User: The target is uroporphyrin-III C-methyltransferase from Alphaproteobacteria: MPPARPPIPDTPGERIRVKRIYRAARVSDGKRILVDRLWPRGVAKDRARLFDWCKDIAPSDTLRHWFHANPDQWQDFSTRYRAELATREDLVCELAGYAQGDVVTLLYASKDEEHNNAVVLRDCLRRWLEREGKNDRPT

The starting minibinder is: SEEEMKEVLRRLLRKYGVDREIVKKAVEEEGLPRVLMRVSEQAAKLLDVQREFRQETGDSEKFSKLLKEVLNE

Computed backbone of the complex, before any changes:
Amino acid sequence: MPPARPPIPDTPGERIRVKRIYRAARVSDGKRILVDRLWPRGVAKDRARLFDWCKDIAPSDTLRHWFHANPDQWQDFSTRYRAELATREDLVCELAGYAQGDVVTLLYASKDEEHNNAVVLRDCLRRWLEREGKNDRPT
Amino acid sequence: SEEEMKEVLRRLLRKYGVDREIVKKAVEEEGLPRVLMRVSEQAAKLLDVQREFRQETGDSEKFSKLLKEVLNE
Repeated sequence: MPPARPPIPDTPGERIRVKRIYRAARVSDGKRILVDRLWPRGVAKDRARLFDWCKDIAPSDTLRHWFHANPDQWQDFSTRYRAELATREDLVCELAGYAQGDVVTLLYASKDEEHNNAVVLRDCLRRWLEREGKNDRPT
Repeated sequence: SEEEMKEVLRRLLRKYGVDREIVKKAVEEEGLPRVLMRVSEQAAKLLDVQREFRQETGDSEKFSKLLKEVLNE
């Protein structure tokens, strides 16, 4: 019996995961996409097992610098990052599209596993997929 | 330039074997976001085109616009 790979969830939004890039890559990660603007220190590119480095979906440099200086302002960061994502619909659609057939694992470098850009992006992608998954959506 | 990006896009559509007539009809009927969300061979090809277009041109904002223009040629 081959090493277990978790089943791909039936609900596309449940296929979107976040994972710190410094944790071991696993086959169960599916499409591994780095969503930080800067390349993480100490990670060799050929060892990251990336499907893609989608740096343009990361927070802008302005927002990244602001959050670095204001790490306790998670709600404001989240609001500002969601506003940036609303202007990047081509990228949001691309990433959500990968979840129709695979697990998509959003990789990030931050030590704060609860308050980082990948968490906001995952929630945005999940909401987008839930809206697009309904046949009678008005939009 | 946008014309240079369109040439990249035309080449990628050929590379991945995108059926431009099927995709054009689907985009006209449903819009590009819904077409990309389909579980279909053409949607998967378009996602590959979109990823490589972004990687090759460095542009992350103009895919939808330029794809629609190229499909209407």

Where does it sit?

Reply: Mainly against the target's helical stretches from Glu89 to Gln100 and Trp128 to Asp136, and the loop carrying Phe51 and Asp52. The site has hydrophobic patches among many acidic side chains. All structures and outcomes here are a model's predictions, and real binding may differ.

User: The opening round puts glutamine in place of Arg34 and methionine in place of Arg54 in the binder. What happens?

Reply: It scores far below the start, with no reliable placement on the target. Binder Arg34 only grazes the target, but Arg54, in helix 4, forms salt bridges with the target's Asp52 and Glu94. Losing those is the likelier cause, though the mutations are not separated.

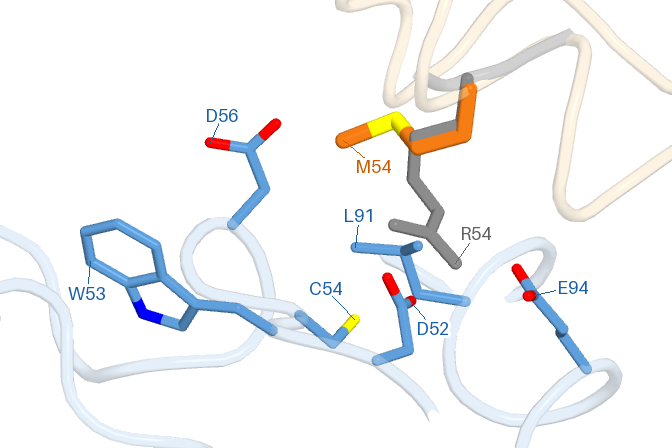
Methionine in place of Arg54, overlaid on the earlier pose near Asp52, Leu91 and Glu94, with the old side chain gray, the new orange and target residues blue. Throughout, dashed lines are the polar contacts of just the one model drawn; a bond that most other predictions lack is treated as absent in the text.

User: What about tryptophan in place of Pro33, in helix 3?

Reply: That also scores far below the start. The proline rests against the target's Trp128, while the variant finds no dependable pose. A bulky indole may not fit there.

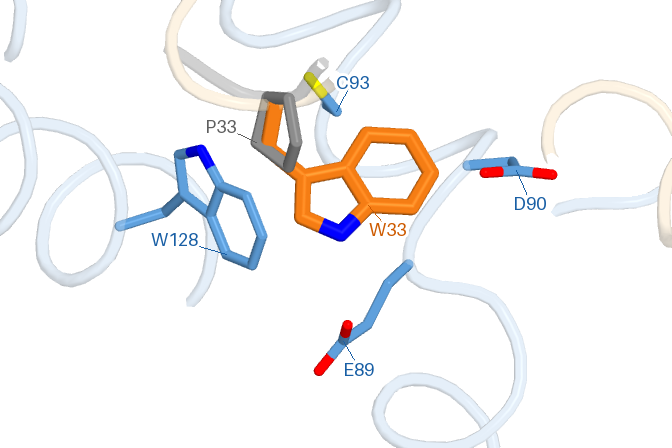
Tryptophan in place of Pro33, with the target's Cys93 and Trp128.

User: And glutamate in place of Arg51, in helix 4?

Reply: The design drops far below the start. The arginine lies against the target's Phe51 and Asp52, so glutamate would bring like charges together. That may be why the model cannot place it confidently.

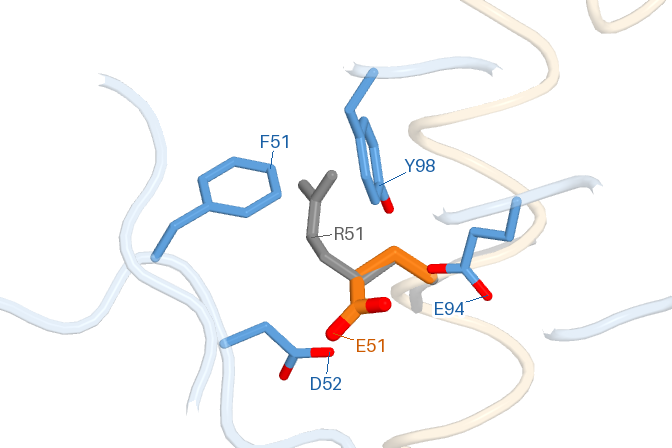
Glutamate in place of Arg51, overlaid on the earlier pose near the target's Phe51 and Asp52.

User: Next is methionine in place of Arg34, with leucine in place of Ser64.

Reply: The pair scores below the start. Met34 settles against the target's Glu132. Leu64, in helix 5, keeps a backbone hydrogen bond to the target's Asp90 but cannot make serine's side-chain bond. Binder Met37 also leaves the target's Ala96. Either mutation could be responsible.

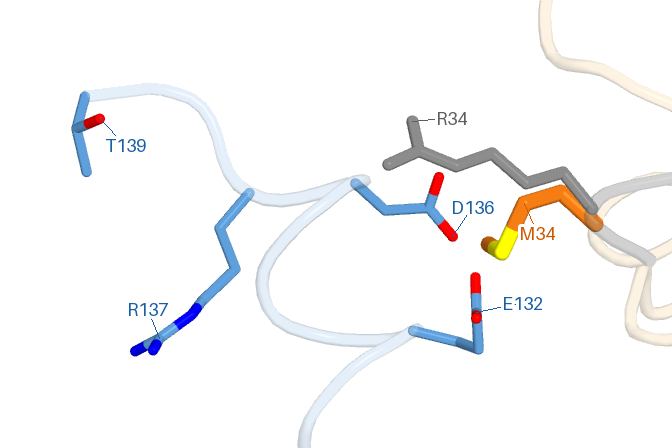
Methionine in place of Arg34, with the target's Glu132 and Arg137.

User: How does tyrosine in place of Arg51 fare?

Reply: It scores far below the start, and its position is uncertain. A ring apparently cannot replace arginine's flexible, positive side chain beside the target's Phe51 and Asp52.

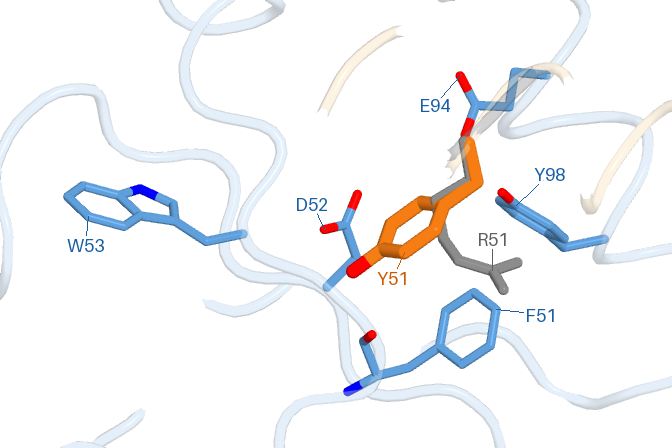
Tyrosine in place of Arg51, overlaid on the earlier pose near the target's Phe51, Asp52 and Tyr98.

User: Lysine in place of Ser64?

Reply: This lands below the start. Lys64 keeps only the backbone bond to the target's Asp90, and binder Phe63 loses its own bond to that residue. In this pose, small serine seems to suit the aspartate better than a longer side chain.

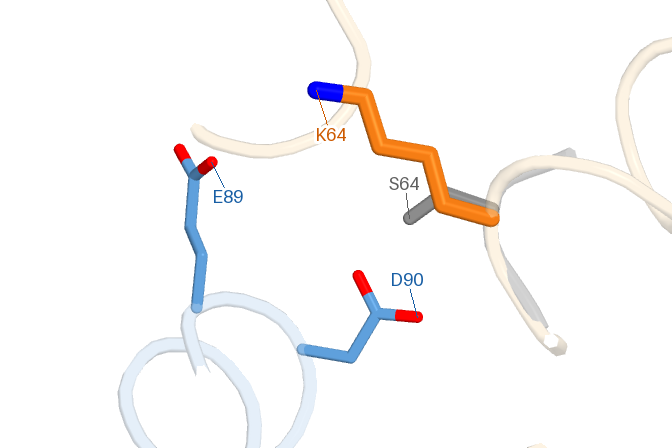
Lysine in place of Ser64, with the target's Glu89 and Asp90.

User: What comes of phenylalanine in place of Leu32 and asparagine in place of Val39, both in loops?

Reply: They score far above the start and become the running best. Phe32 brushes the target's Asp90, where leucine has no steady contact, and Asn39 skims the target's Gln100 as valine does. Such light contacts hardly explain the gain, though binder Pro33 and Met37 now reach the target's Cys93. Binder Ser64 loses its side-chain bond, so that is evidently dispensable, and binder Glu30 ends up near the target's Glu132.

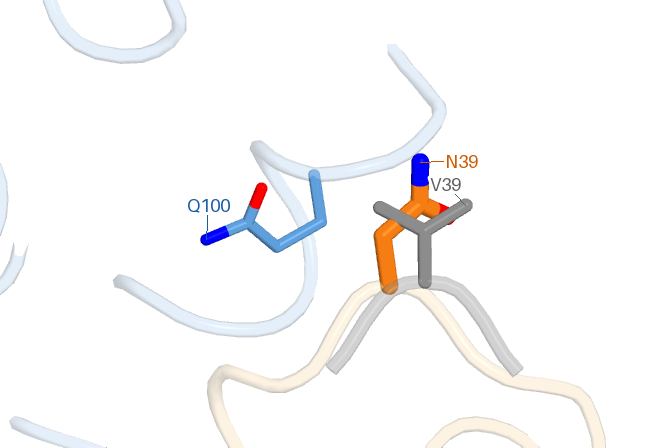
Asparagine in place of Val39, with the target's Gln100.

User: On that design, what about methionine in place of Arg34 and alanine in place of Asn39?

Reply: It scores about level with the running best and is not kept. Position 34 trades a salt bridge with the target's Glu132 for packing on the target's Trp128, perhaps an even exchange. Ala39 still only grazes the target's Gln100.

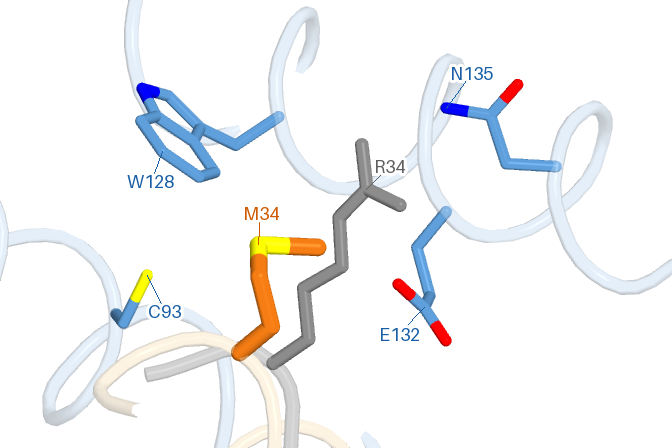
Methionine in place of Arg34, with the target's Trp128 and Glu132.

User: Tyrosine in place of Glu30, in helix 2?

Reply: This scores above the running best and replaces it. Tyr30 makes no lasting contact, so the benefit probably comes from removing a negative charge near the target's Glu132. Binder Arg38 now forms salt bridges with the target's Glu132 and Asp136.

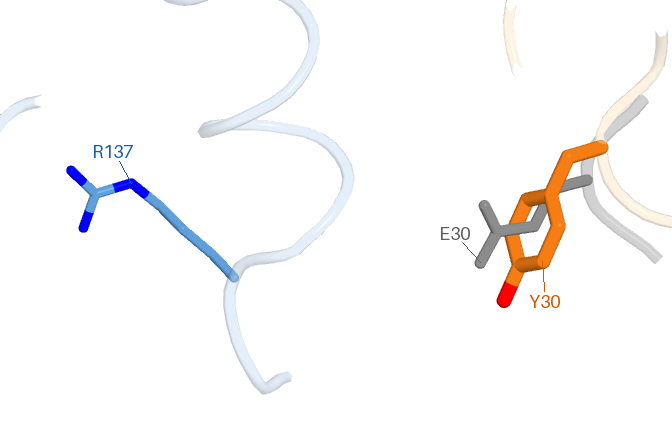
Tyrosine in place of Glu30, with the target's Arg137.

User: And lysine in place of Phe32, with phenylalanine in place of Arg38?

Reply: Together they fall far below the running best. Lys32 pairs with the target's Glu89, but Phe38 gives up the arginine's salt bridges. The binder shifts, and its Pro33 leaves the target's Asp90 and Cys93. The new charge pair apparently cannot compensate.

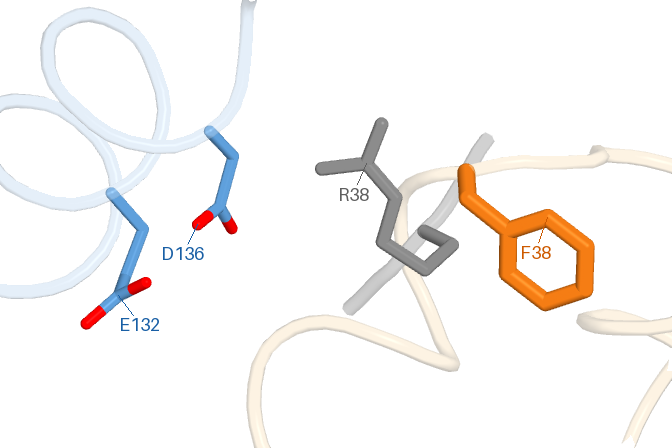
Phenylalanine in place of Arg38, with the target's Glu132 and Asp136.

User: How about lysine in place of Met37 and glycine in place of Glu61?

Reply: The result is far below the running best. Met37, in helix 3, covers the target's Cys93, Ala96, Trp128 and Leu129, and of these lysine keeps only Trp128. A charge plausibly suits this hydrophobic patch poorly. Loop position 61 hardly meets the target either way, but glycine could contribute.

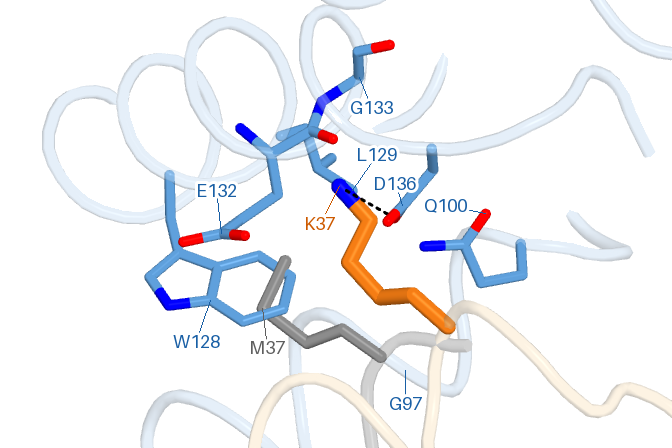
Lysine in place of Met37, with the target's Gln100, Trp128 and Glu132.

User: Glutamine in place of Arg51, and asparagine in place of Glu61?

Reply: This round scores far below the running best. Gln51 still touches the target's Phe51 but loses its neighbour Asp52, while Asn61 stays peripheral. The other substitutions at 51 make the missing arginine the main suspect.

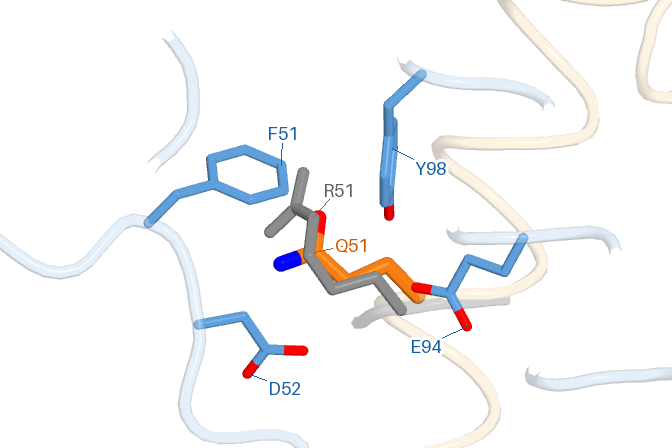
Glutamine in place of Arg51, with the target's Phe51 and Asp52.

User: What about leucine in place of Met37, with histidine in place of Gln50?

Reply: The pair scores above the running best and is carried forward. Leu37 keeps most of methionine's hydrophobic contacts and its backbone bond to the target's Gln100. His50, in helix 4, still hydrogen-bonds to the target's Glu94, and packs against the target's Asp90 instead of bonding to its backbone. Binder Arg51 gains a hydrogen bond to the target's Tyr98. Neither mutation can be credited alone.

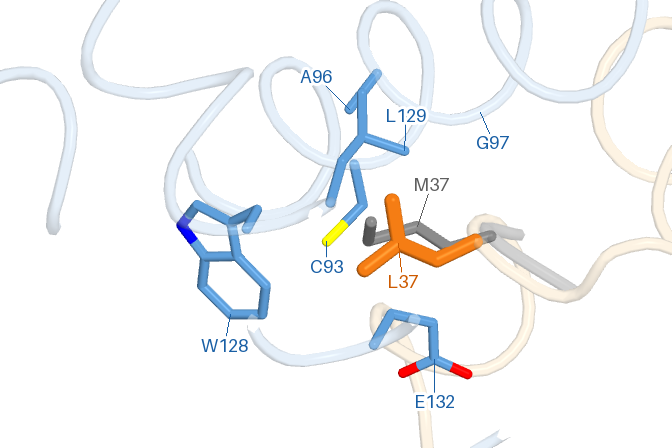
Leucine in place of Met37, with the target's Cys93, Ala96 and Trp128.

User: Valine in place of Leu36, and phenylalanine in place of Arg54?

Reply: These score far below the running best, and no convincing complex emerges. Valine may be too short for leucine's contacts with the target's Cys93 and Glu94, and phenylalanine cannot form arginine's salt bridges. Either could matter.

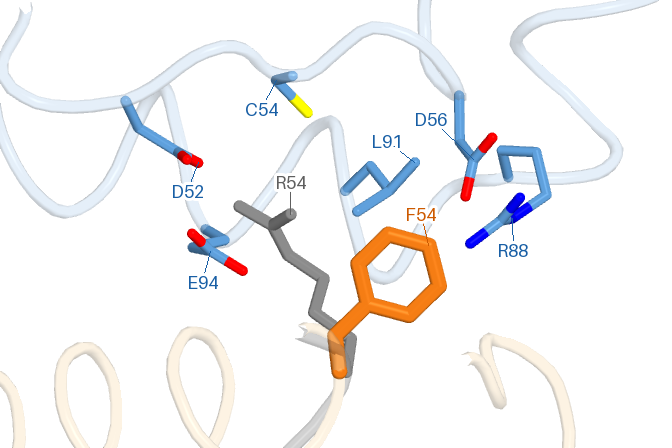
Phenylalanine in place of Arg54, overlaid on the earlier pose near the target's Asp52, Leu91 and Glu94.

User: Lysine in place of Ser60, in the loop after helix 4?

Reply: It roughly ties the running best, which stays. Where serine makes only glancing contact, lysine forms a salt bridge with the target's Asp56 and lies along the target's Arg88. Charge pairs at this edge may be worth little.

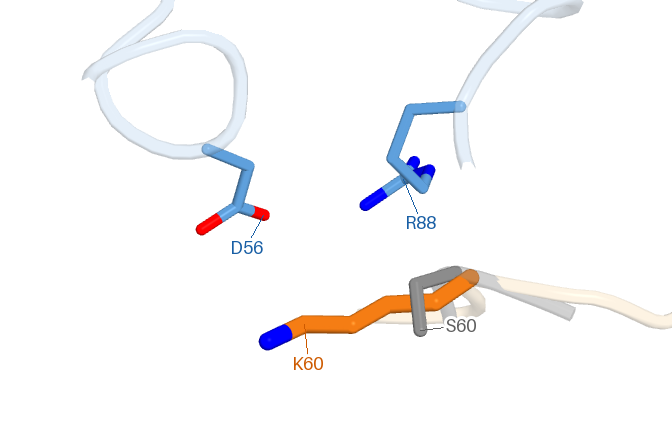
Lysine in place of Ser60, with the target's Asp56 and Arg88.

User: And tryptophan in place of Leu37?

Reply: That scores far below the running best. The indole spreads further, to the target's Gly133 and Asp136, but loses the target's Cys93. Binder Leu36 and Arg38 also part from the target's Glu94 and Glu132, respectively, suggesting that the bulk displaces its neighbours.

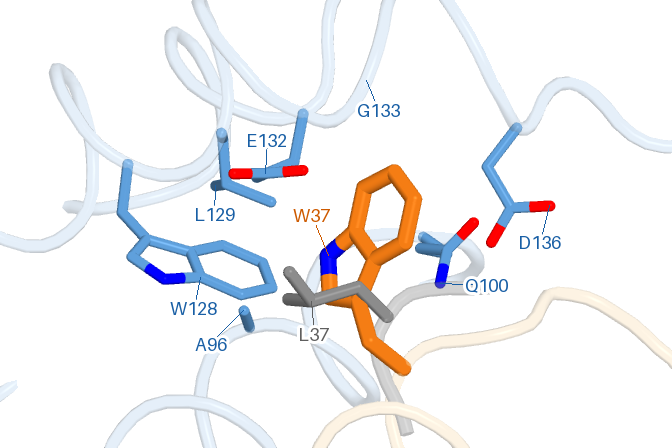
Tryptophan in place of Leu37, with the target's Ala96, Trp128, Glu132 and Asp136.

User: Which design is best overall?

Reply: The one with Tyr30, Phe32, Leu37, Asn39 and His50, which scores far above the start and has a confidently predicted interface: SEEEMKEVLRRLLRKYGVDREIVKKAVEEYGFPRVLLRNSEQAAKLLDVHREFRQETGDSEKFSKLLKEVLNE

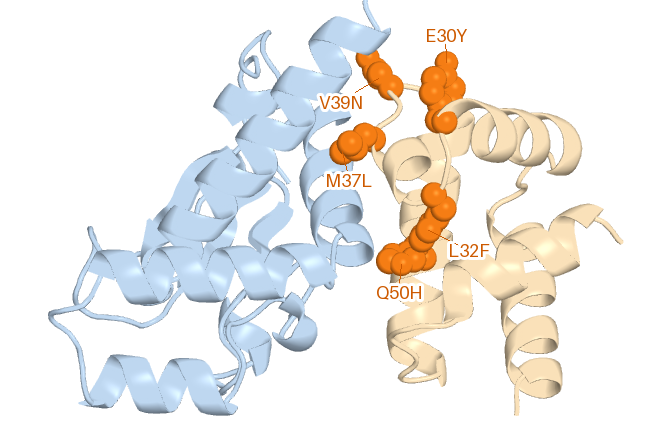
The final complex, with the target pale blue, the binder pale orange and side chains that differ from the start as orange spheres.

User: So what does this target want from a binder?

Reply: The predictions favor a snug hydrophobic centre flanked by arginines. Binder Pro33, Leu36 and Leu37 gather around the target's Cys93, with Leu37 extending to the target's Ala96 and Trp128. Binder Leu47 rests on the target's Gly97 and Tyr98, and His50 bonds to the target's Glu94.

On one flank, they favor binder Arg51 and Arg54 around the target's Asp52 and Glu94. On the other, binder Arg38 meets the target's Glu132 and Asp136. Binder positions 34, 39 and 60 look more tolerant.

They argue against tryptophan at binder positions 33 and 37, negative charge at 30 or 51, and probably lysine at 37 or replacing those flanking arginines.